# Nanobody replacements at a strand surface of rare lipoprotein A

A serine on a strand of rare lipoprotein A forms hydrogen bonds with each CDR loop of the starting nanobody. Around it lie aliphatic side chains, lysines and an arginine. All structures and binding outcomes here come from computation, and none has been measured.

Target sequence: MLKYKSIIILCALLVINANVQAKQIIHKLHGTASWYSYQKGNRSHKTASGEIFSPHKLTAAHKTLPFGTKVLVTNLDNRQSVLVTITDRGPFIKGRVVDLSKAAALKIGIKGIQKVSMQIVS

Starting nanobody: QVQLQESGGGLVQAGGSLRLSCKASGITSSIDLMTWYRQAPGKERELVALIIDNGQIYTVDSVKGRFTISRDNVQNTVYLEMNNLKPEDTAVYYCNARDRYTLREYWGQGTQVTVSS

Predicted complex (target, then binder):
Amino acid sequence: MLKYKSIIILCALLVINANVQAKQIIHKLHGTASWYSYQKGNRSHKTASGEIFSPHKLTAAHKTLPFGTKVLVTNLDNRQSVLVTITDRGPFIKGRVVDLSKAAALKIGIKGIQKVSMQIVS
Amino acid sequence: QVQLQESGGGLVQAGGSLRLSCKASGITSSIDLMTWYRQAPGKERELVALIIDNGQIYTVDSVKGRFTISRDNVQNTVYLEMNNLKPEDTAVYYCNARDRYTLREYWGQGTQVTVSS
Repeated sequence: MLKYKSIIILCALLVINANVQAKQIIHKLHGTASWYSYQKGNRSHKTASGEIFSPHKLTAAHKTLPFGTKVLVTNLDNRQSVLVTITDRGPFIKGRVVDLSKAAALKIGIKGIQKVSMQIVS
Repeated sequence: QVQLQESGGGLVQAGGSLRLSCKASGITSSIDLMTWYRQAPGKERELVALIIDNGQIYTVDSVKGRFTISRDNVQNTVYLEMNNLKPEDTAVYYCNARDRYTLREYWGQGTQVTVSS
């Protein structure tokens, strides 16, 4: 017979531990980025945060960072940077650390998969 | 190399205003990010506001509407206009600059802001 209290405590510990590890690992992180493609015929797309996706806003998807987190993304080829807000989840691809909105990608010259540095600023 | 010098701190009554300045000197042409941090006694240093050479500005919610960051590229100076100051704004304020190519950060020595009630 499982205790509900023990199950709730275990789930809370797992969530807390995952958040701590993600913050420690990704404070400054190198990886690859792409841009968020919703152009498969859908103009209105709700992000994981519940916001309506706009390709014109400076936003990004990340696997674990809290929604609203401000992240500075630097294109390591041209050294251009953009500040984005995390509003969505993913990408769930090994080595891919962030997917940018179209506006954010254009601002730093990302055309496909690109090496980036991420820095959490808030 | 880059050197940062903060100025404009001091003692001010609650509700008052101060303008902090951070002058950058040395090889500054590659600086792409300027940030103000603050550290109150017994607390961790926290971000206050930042400005990026692409025109983006970010200010934390606790000071939004009261503090404004701006940059003068001719004088290589970043400002923090602080209005409607509160005792909880009391801290040492630090300027930080980042080089776009090396991603190295440079720090000033800090300037004390004290807000009395």

Numbering is sequential along each chain, so the serine is target Ser81 and nanobody positions follow no antibody scheme. Each mutant is made from the running best, initially the starting nanobody.

## 1. R98Y and E105W

In CDR3, Arg98 hydrogen-bonds to target Thr74 and Ser81, and Glu105 forms a salt bridge with target Lys28. According to the prediction, the R98Y/E105W mutant binds far worse than the running best. It has no reliable pose. The aromatic rings probably cannot reproduce these polar links, though either replacement could be responsible.

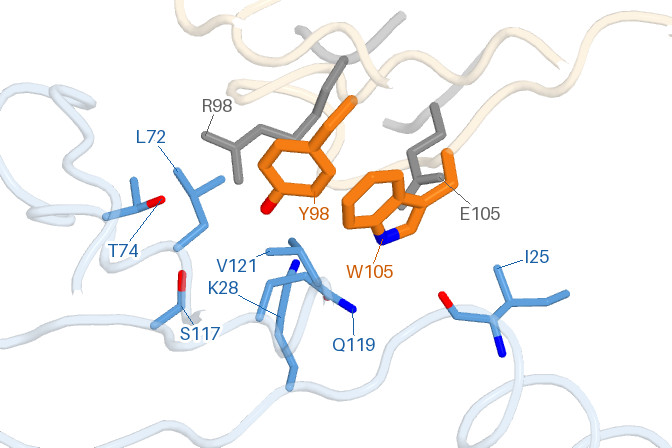
R98Y and E105W near target Lys28 and Thr74, with old side chains gray, new ones orange and target residues blue. These views use one predicted model apiece and draw its polar contacts as dashes; the text follows the consensus of the predictions, so the two can differ.

## 2. N54Q

Asn54 in CDR2 hydrogen-bonds to the backbone of target Ser81 and rests against target Lys107. Where N54Q is made, computed affinity falls sharply. No dependable pose emerges. Glutamine keeps the amide but adds a methylene, which may put it out of register with the target strand.

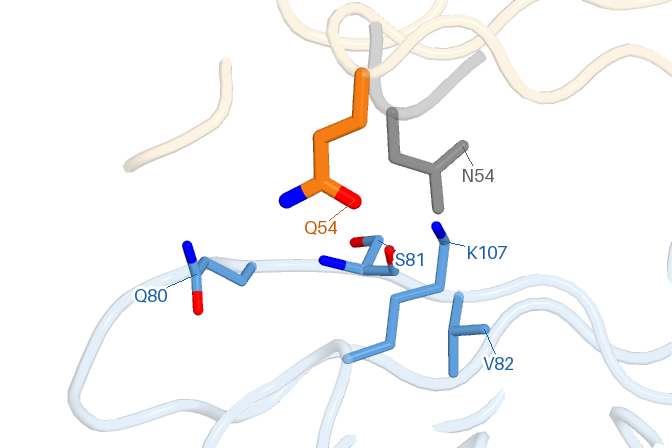
N54Q beside target Ser81 and Lys107.

## 3. L50M, N54Y and R98N

Leu50 in CDR2 lies against target Val121, while Asn54 and Arg98 both bond to target Ser81. For L50M, N54Y and R98N together, the predicted outcome is a large loss of affinity. The binder's placement becomes uncertain. Disturbing both partners of the serine is a plausible cause, but the effects cannot be separated.

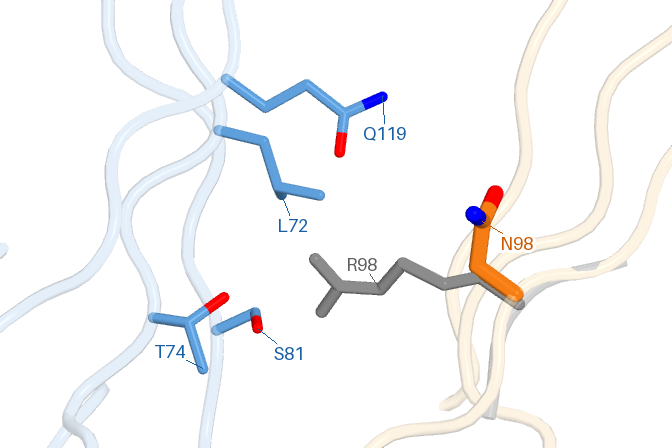
R98N near target Thr74 and Ser81, with the mutant laid onto the earlier pose.

## 4. T28I, I57M and Y101S

Thr28 in CDR1 and Ile57 in CDR2 make no lasting target contact. Tyr101 in CDR3 leans on target Arg79 and hydrogen-bonds to it through its own backbone. The T28I/I57M/Y101S mutant is predicted to bind better than the running best, and takes its place.

Ile28 and Met57 remain off the interface. Ser101 keeps the backbone bond, and binder Ile52 now meets target Leu72. That added hydrophobic contact may help, but no single replacement can be credited.

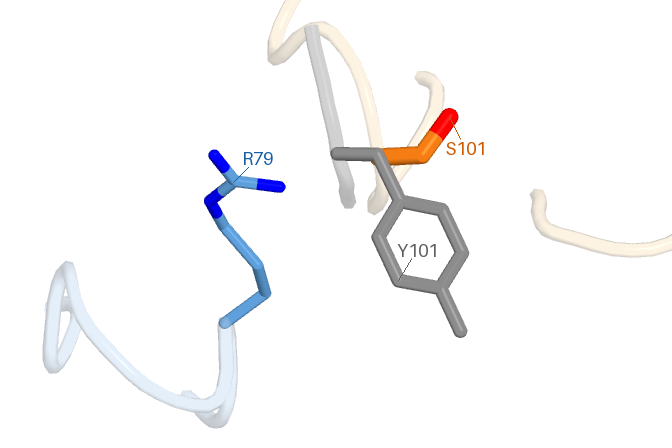
Y101S beside target Arg79, with the old binder laid onto the new pose.

## 5. D32G and S101F

Asp32 in CDR1, originally bonded to target Ser81, now only grazes it and target Arg79. Ser101 has its backbone bond to that arginine. With D32G and S101F, modelled affinity climbs, and both replacements are carried forward.

Gly32 makes no persistent contact, and Phe101 keeps only the backbone bond. The contacts do not explain the gain.

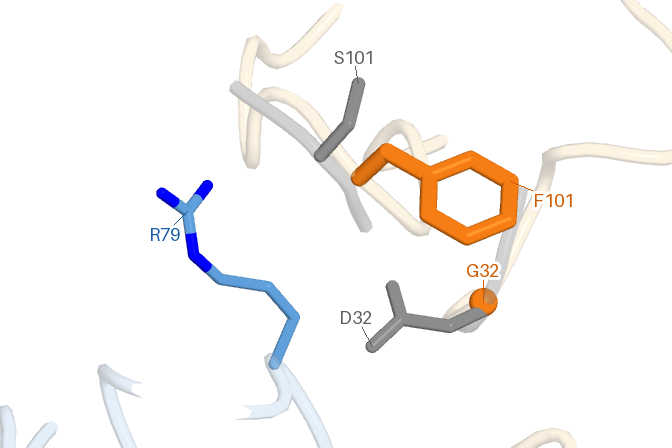
S101F and D32G near target Arg79, with the old binder laid onto the new pose.

## 6. Y58K and R98K

Tyr58 in CDR2 covers target Lys70 and Leu83. Arg98 bonds to target Thr74 and Ser81, despite the like charge of target Lys28 nearby. For Y58K with R98K, the prediction is a large loss of affinity.

The model finds no convincing pose. Lys58 would bring a positive charge toward target Lys70, and Lys98 lacks arginine's branched array of hydrogen-bond donors. Either could matter.

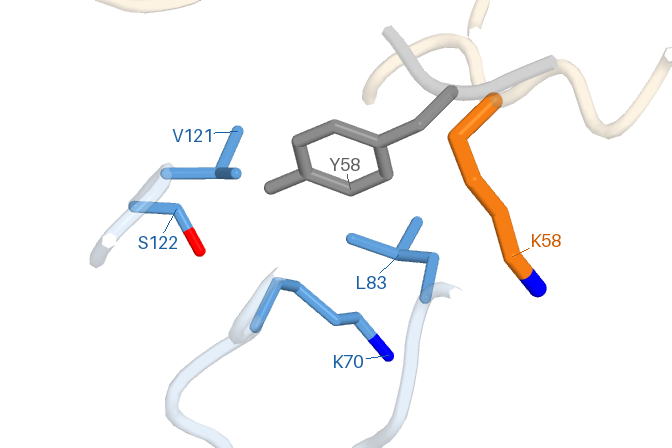
Y58K near target Lys70, Leu83 and Val121.

## 7. F101S

Phe101 engages target Arg79 through its backbone alone. According to the prediction, the F101S mutant binds better, and it becomes the running best.

Ser101 only brushes the arginine, so contacts do not account for the gain. Removing an exposed ring may suit the loop. This design differs from mutant 4 only by D32G, which indicates that the glycine is itself favorable.

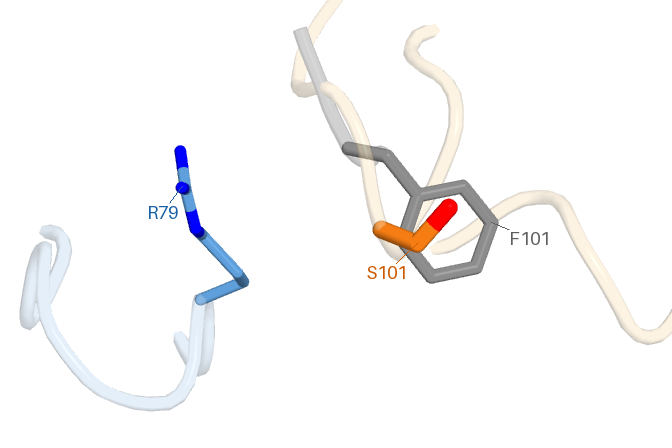
F101S beside target Arg79.

## 8. R100F and L103F

In CDR3, Arg100 now has only marginal contact with target Arg79, while Leu103 sits against target Thr74 and Arg79. Where R100F and L103F are made, predicted affinity drops steeply. No trustworthy pose results. The rigid rings may crowd the interface or reshape the loop, and neither is tested alone.

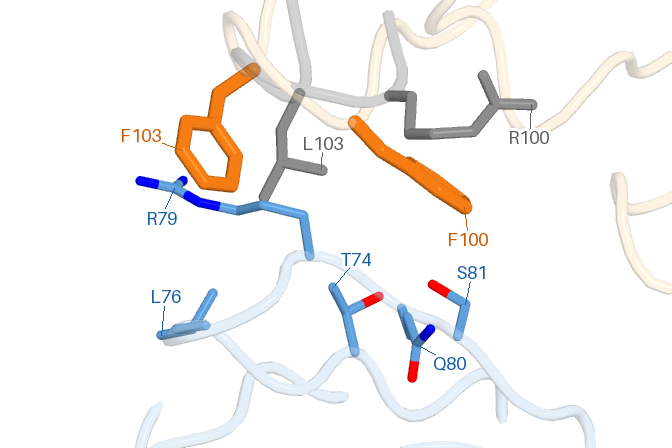
L103F and R100F near target Thr74, Leu76 and Arg79, with the mutant laid onto the earlier pose.

## 9. S101Q

Ser101 makes only glancing contact with target Arg79. For S101Q, the predicted outcome is essentially unchanged affinity, and serine stays. Gln101 restores the backbone hydrogen bond to the arginine with no evident benefit, suggesting that this bond contributes little.

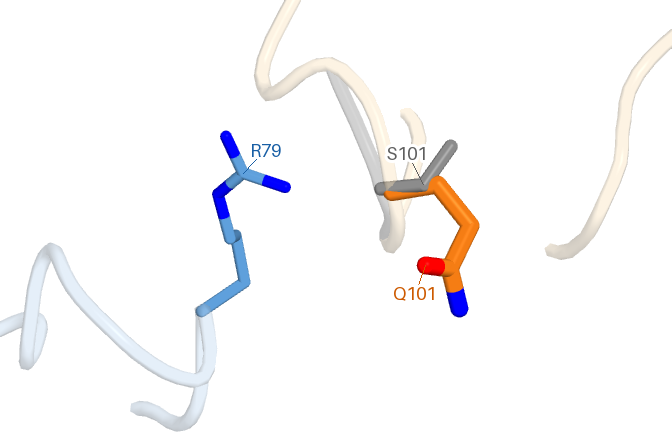
S101Q beside target Arg79.

## 10. L33F

Leu33 in CDR1 just reaches target Leu72. The L33F mutant is predicted to bind far worse than the running best. Its pose is unresolved. Light contact need not mean spare room, and the ring may clash with the target or disturb neighboring binder loops.

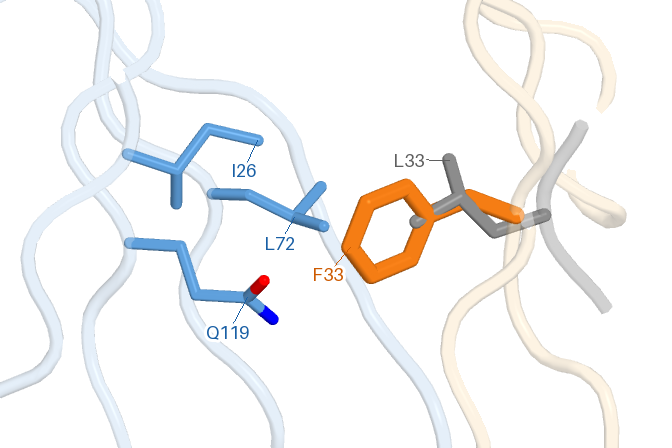
L33F near target Ile26, Leu72 and Gln119.

## 11. L50D

Leu50 makes a hydrophobic contact with target Val121. With L50D, computed affinity falls a long way. The binder cannot be placed with confidence. A short, charged side chain probably loses the packing and is costly to bury against valine.

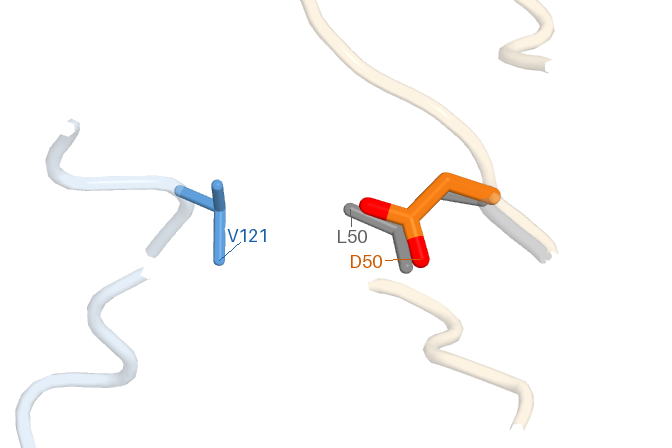
L50D near target Val121, with the mutant laid onto the earlier pose.

## 12. L50Y, I52S and S101W

Leu50 meets target Val121, Ile52 in CDR2 lies against target Leu72 and Ser81, and Ser101 skims target Arg79. For L50Y, I52S and S101W, the predicted outcome is a large loss. No reliable pose remains. Tyrosine may overfill one part of the hydrophobic patch while Ser52 leaves another bare, and Trp101 may also contribute.

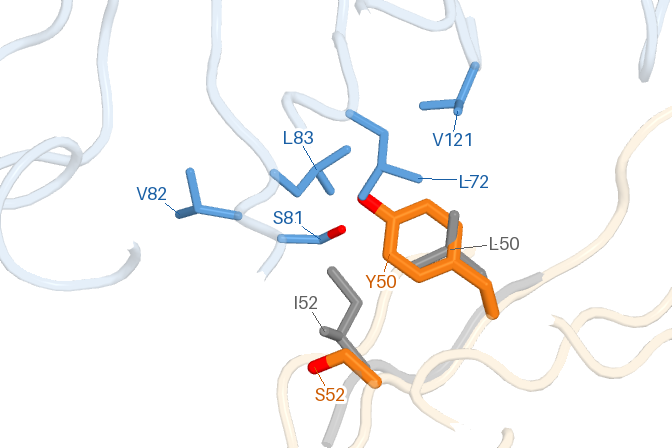
I52S and L50Y near target Leu72, Ser81 and Val121, with the mutant laid onto the earlier pose.

## 13. Y58D and S101N

Tyr58 spans target Lys70, Leu83 and Val121, while Ser101 hardly reaches target Arg79. According to the prediction, the Y58D/S101N mutant binds far worse than the running best.

Its orientation is uncertain. Since position 101 tolerates glutamine, Asp58 is the likelier cause. Mutants with either charge at 58 fare poorly, hinting that the ring's broad surface matters, although both carry a second replacement.

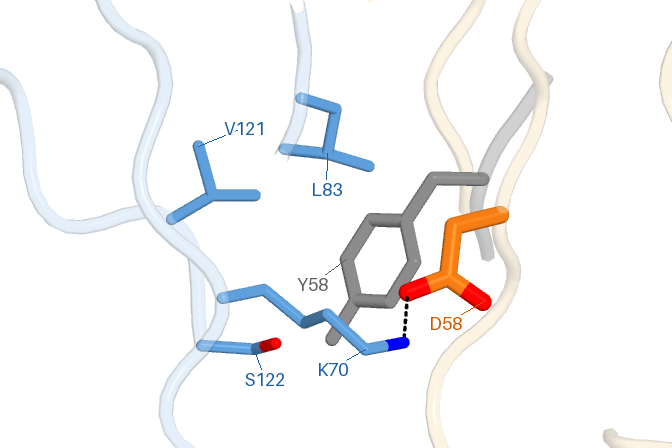
Y58D near target Lys70, Leu83 and Val121.

## 14. I52L, N54W and L103W

Ile52 contacts target Leu72 and Ser81, Asn54 the target's Ser81 backbone and Lys107, and Leu103 target Thr74 and Arg79. Where I52L, N54W and L103W are made, modelled affinity drops sharply.

Leu52 and Trp54 keep those contacts and add target Val82, while Trp103 trades target Arg79 for Leu76. The pose shifts, giving hydrogen bonds from binder Tyr58 to target Ser122 and from the binder's Arg100 backbone to target Arg79. However, binder Leu47 and Tyr58 leave target Val121, and Arg98 loses its bond to target Thr74. The added bulk seems to displace contacts worth more than those it brings.

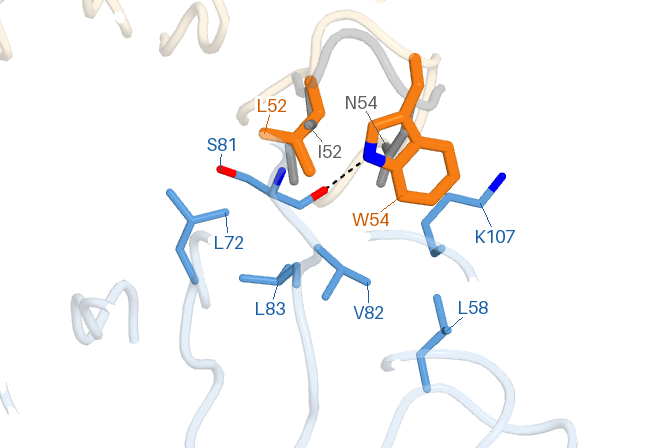
I52L and N54W near target Leu72, Ser81, Val82 and Lys107.

## 15. L50V

Leu50 rests on target Val121. For L50V, the predicted outcome is a large loss of affinity. Val50 has no stable target contact, and binder Leu103 also loses target Thr74. Valine is hydrophobic but a carbon shorter, so this position appears to need reach as well.

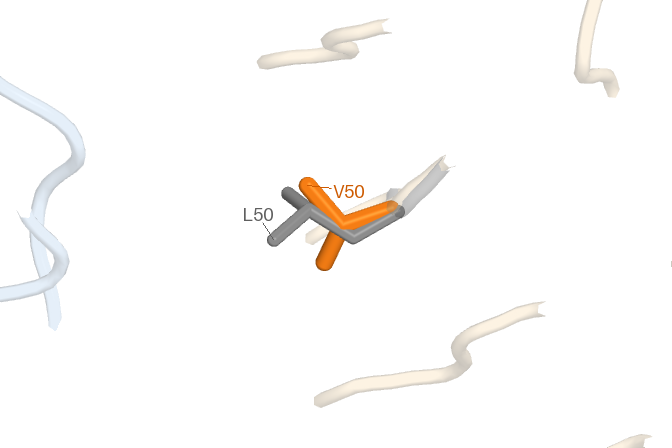
L50V, with the old binder laid onto the new pose and no target residue close enough to draw.

## 16. L33N, L50M and S101T

Leu33 grazes target Leu72, Leu50 contacts target Val121, and Ser101 brushes target Arg79. The L33N/L50M/S101T mutant is predicted to bind far worse than the running best.

Asn33 lightly touches target Leu72 and Ser81, Met50 contacts target Leu72 as well as Val121, and the Thr101 backbone bonds to target Arg79. These contacts do not explain the loss. An amide beside a hydrophobic patch, or methionine's flexibility, might be costly.

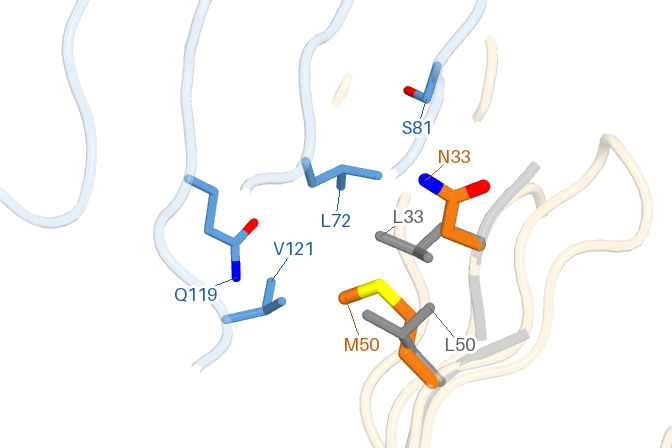
L50M and L33N near target Leu72, Ser81 and Val121.

## 17. I52L and L103G

Ile52 lies against target Leu72 and Ser81, and Leu103 against target Thr74 and Arg79. With I52L and L103G, predicted affinity declines.

Leu52 adds target Val82, while Gly103 keeps only a faint contact with target Arg79. Binder Arg45 and Arg100 pick up target Ala22 and Arg79, respectively. Lost packing and a looser CDR3 may outweigh these additions, though I52L could share the cost.

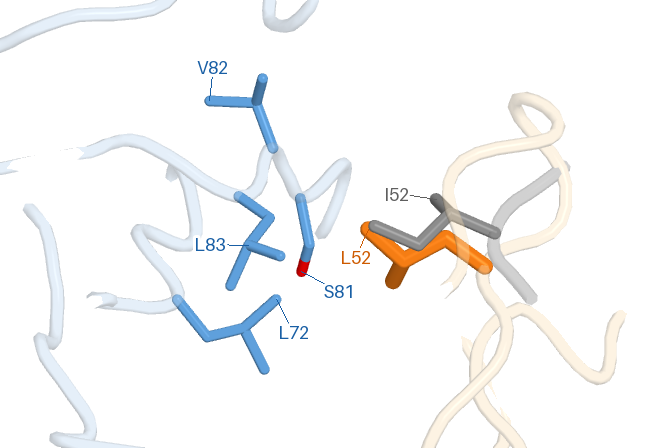
I52L among target Leu72, Ser81, Val82 and Leu83.

## The best design and what the target wants

Mutant 7 is the best overall. It carries T28I, D32G, I57M and Y101S, has a confidently modelled interface, and is predicted to bind far better than the starting nanobody.

Final nanobody: QVQLQESGGGLVQAGGSLRLSCKASGIISSIGLMTWYRQAPGKERELVALIIDNGQMYTVDSVKGRFTISRDNVQNTVYLEMNNLKPEDTAVYYCNARDRSTLREYWGQGTQVTVSS

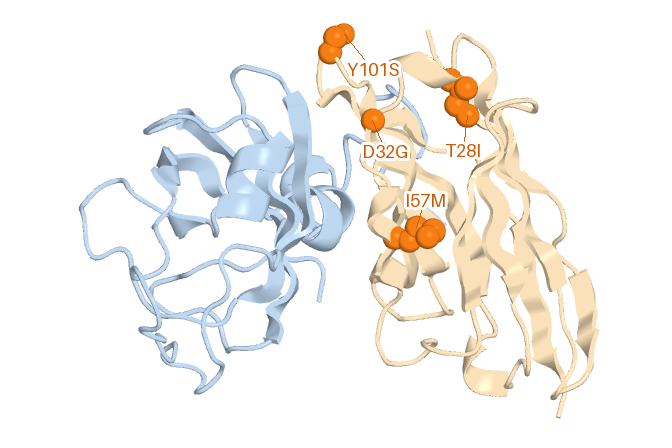
The final complex, with the target pale blue, the binder pale orange and side chains that differ from the start as orange spheres.

The predictions favor a closely fitted hydrophobic surface over the target's strands. Binder Leu47 and Leu50 meet target Val121, Ile52 meets Leu72, Tyr58 covers Lys70, Leu83 and Val121, and Leu103 rests on Thr74 and Arg79. Framework Tyr37 and Trp107 add contact with target Ile25.

They also favor keeping the polar links: binder Asn54 and Gln56 to the backbone of target Ser81 and Leu83, Arg98 to target Thr74 and Ser81, and Glu105 to target Lys28. Single replacements support leucine at 33 and 50 and asparagine at 54. Evidence for the other contact residues comes from combined replacements or structure alone.

The predicted gains come at the edge of the interface, with glycine at 32 and a polar residue such as serine or glutamine at 101. The predictions argue against shortening or charging position 50, lengthening 54, putting a ring at 33 and, less certainly, charging 58 or greatly resizing 103. Extra contacts alone do not signal better modelled affinity.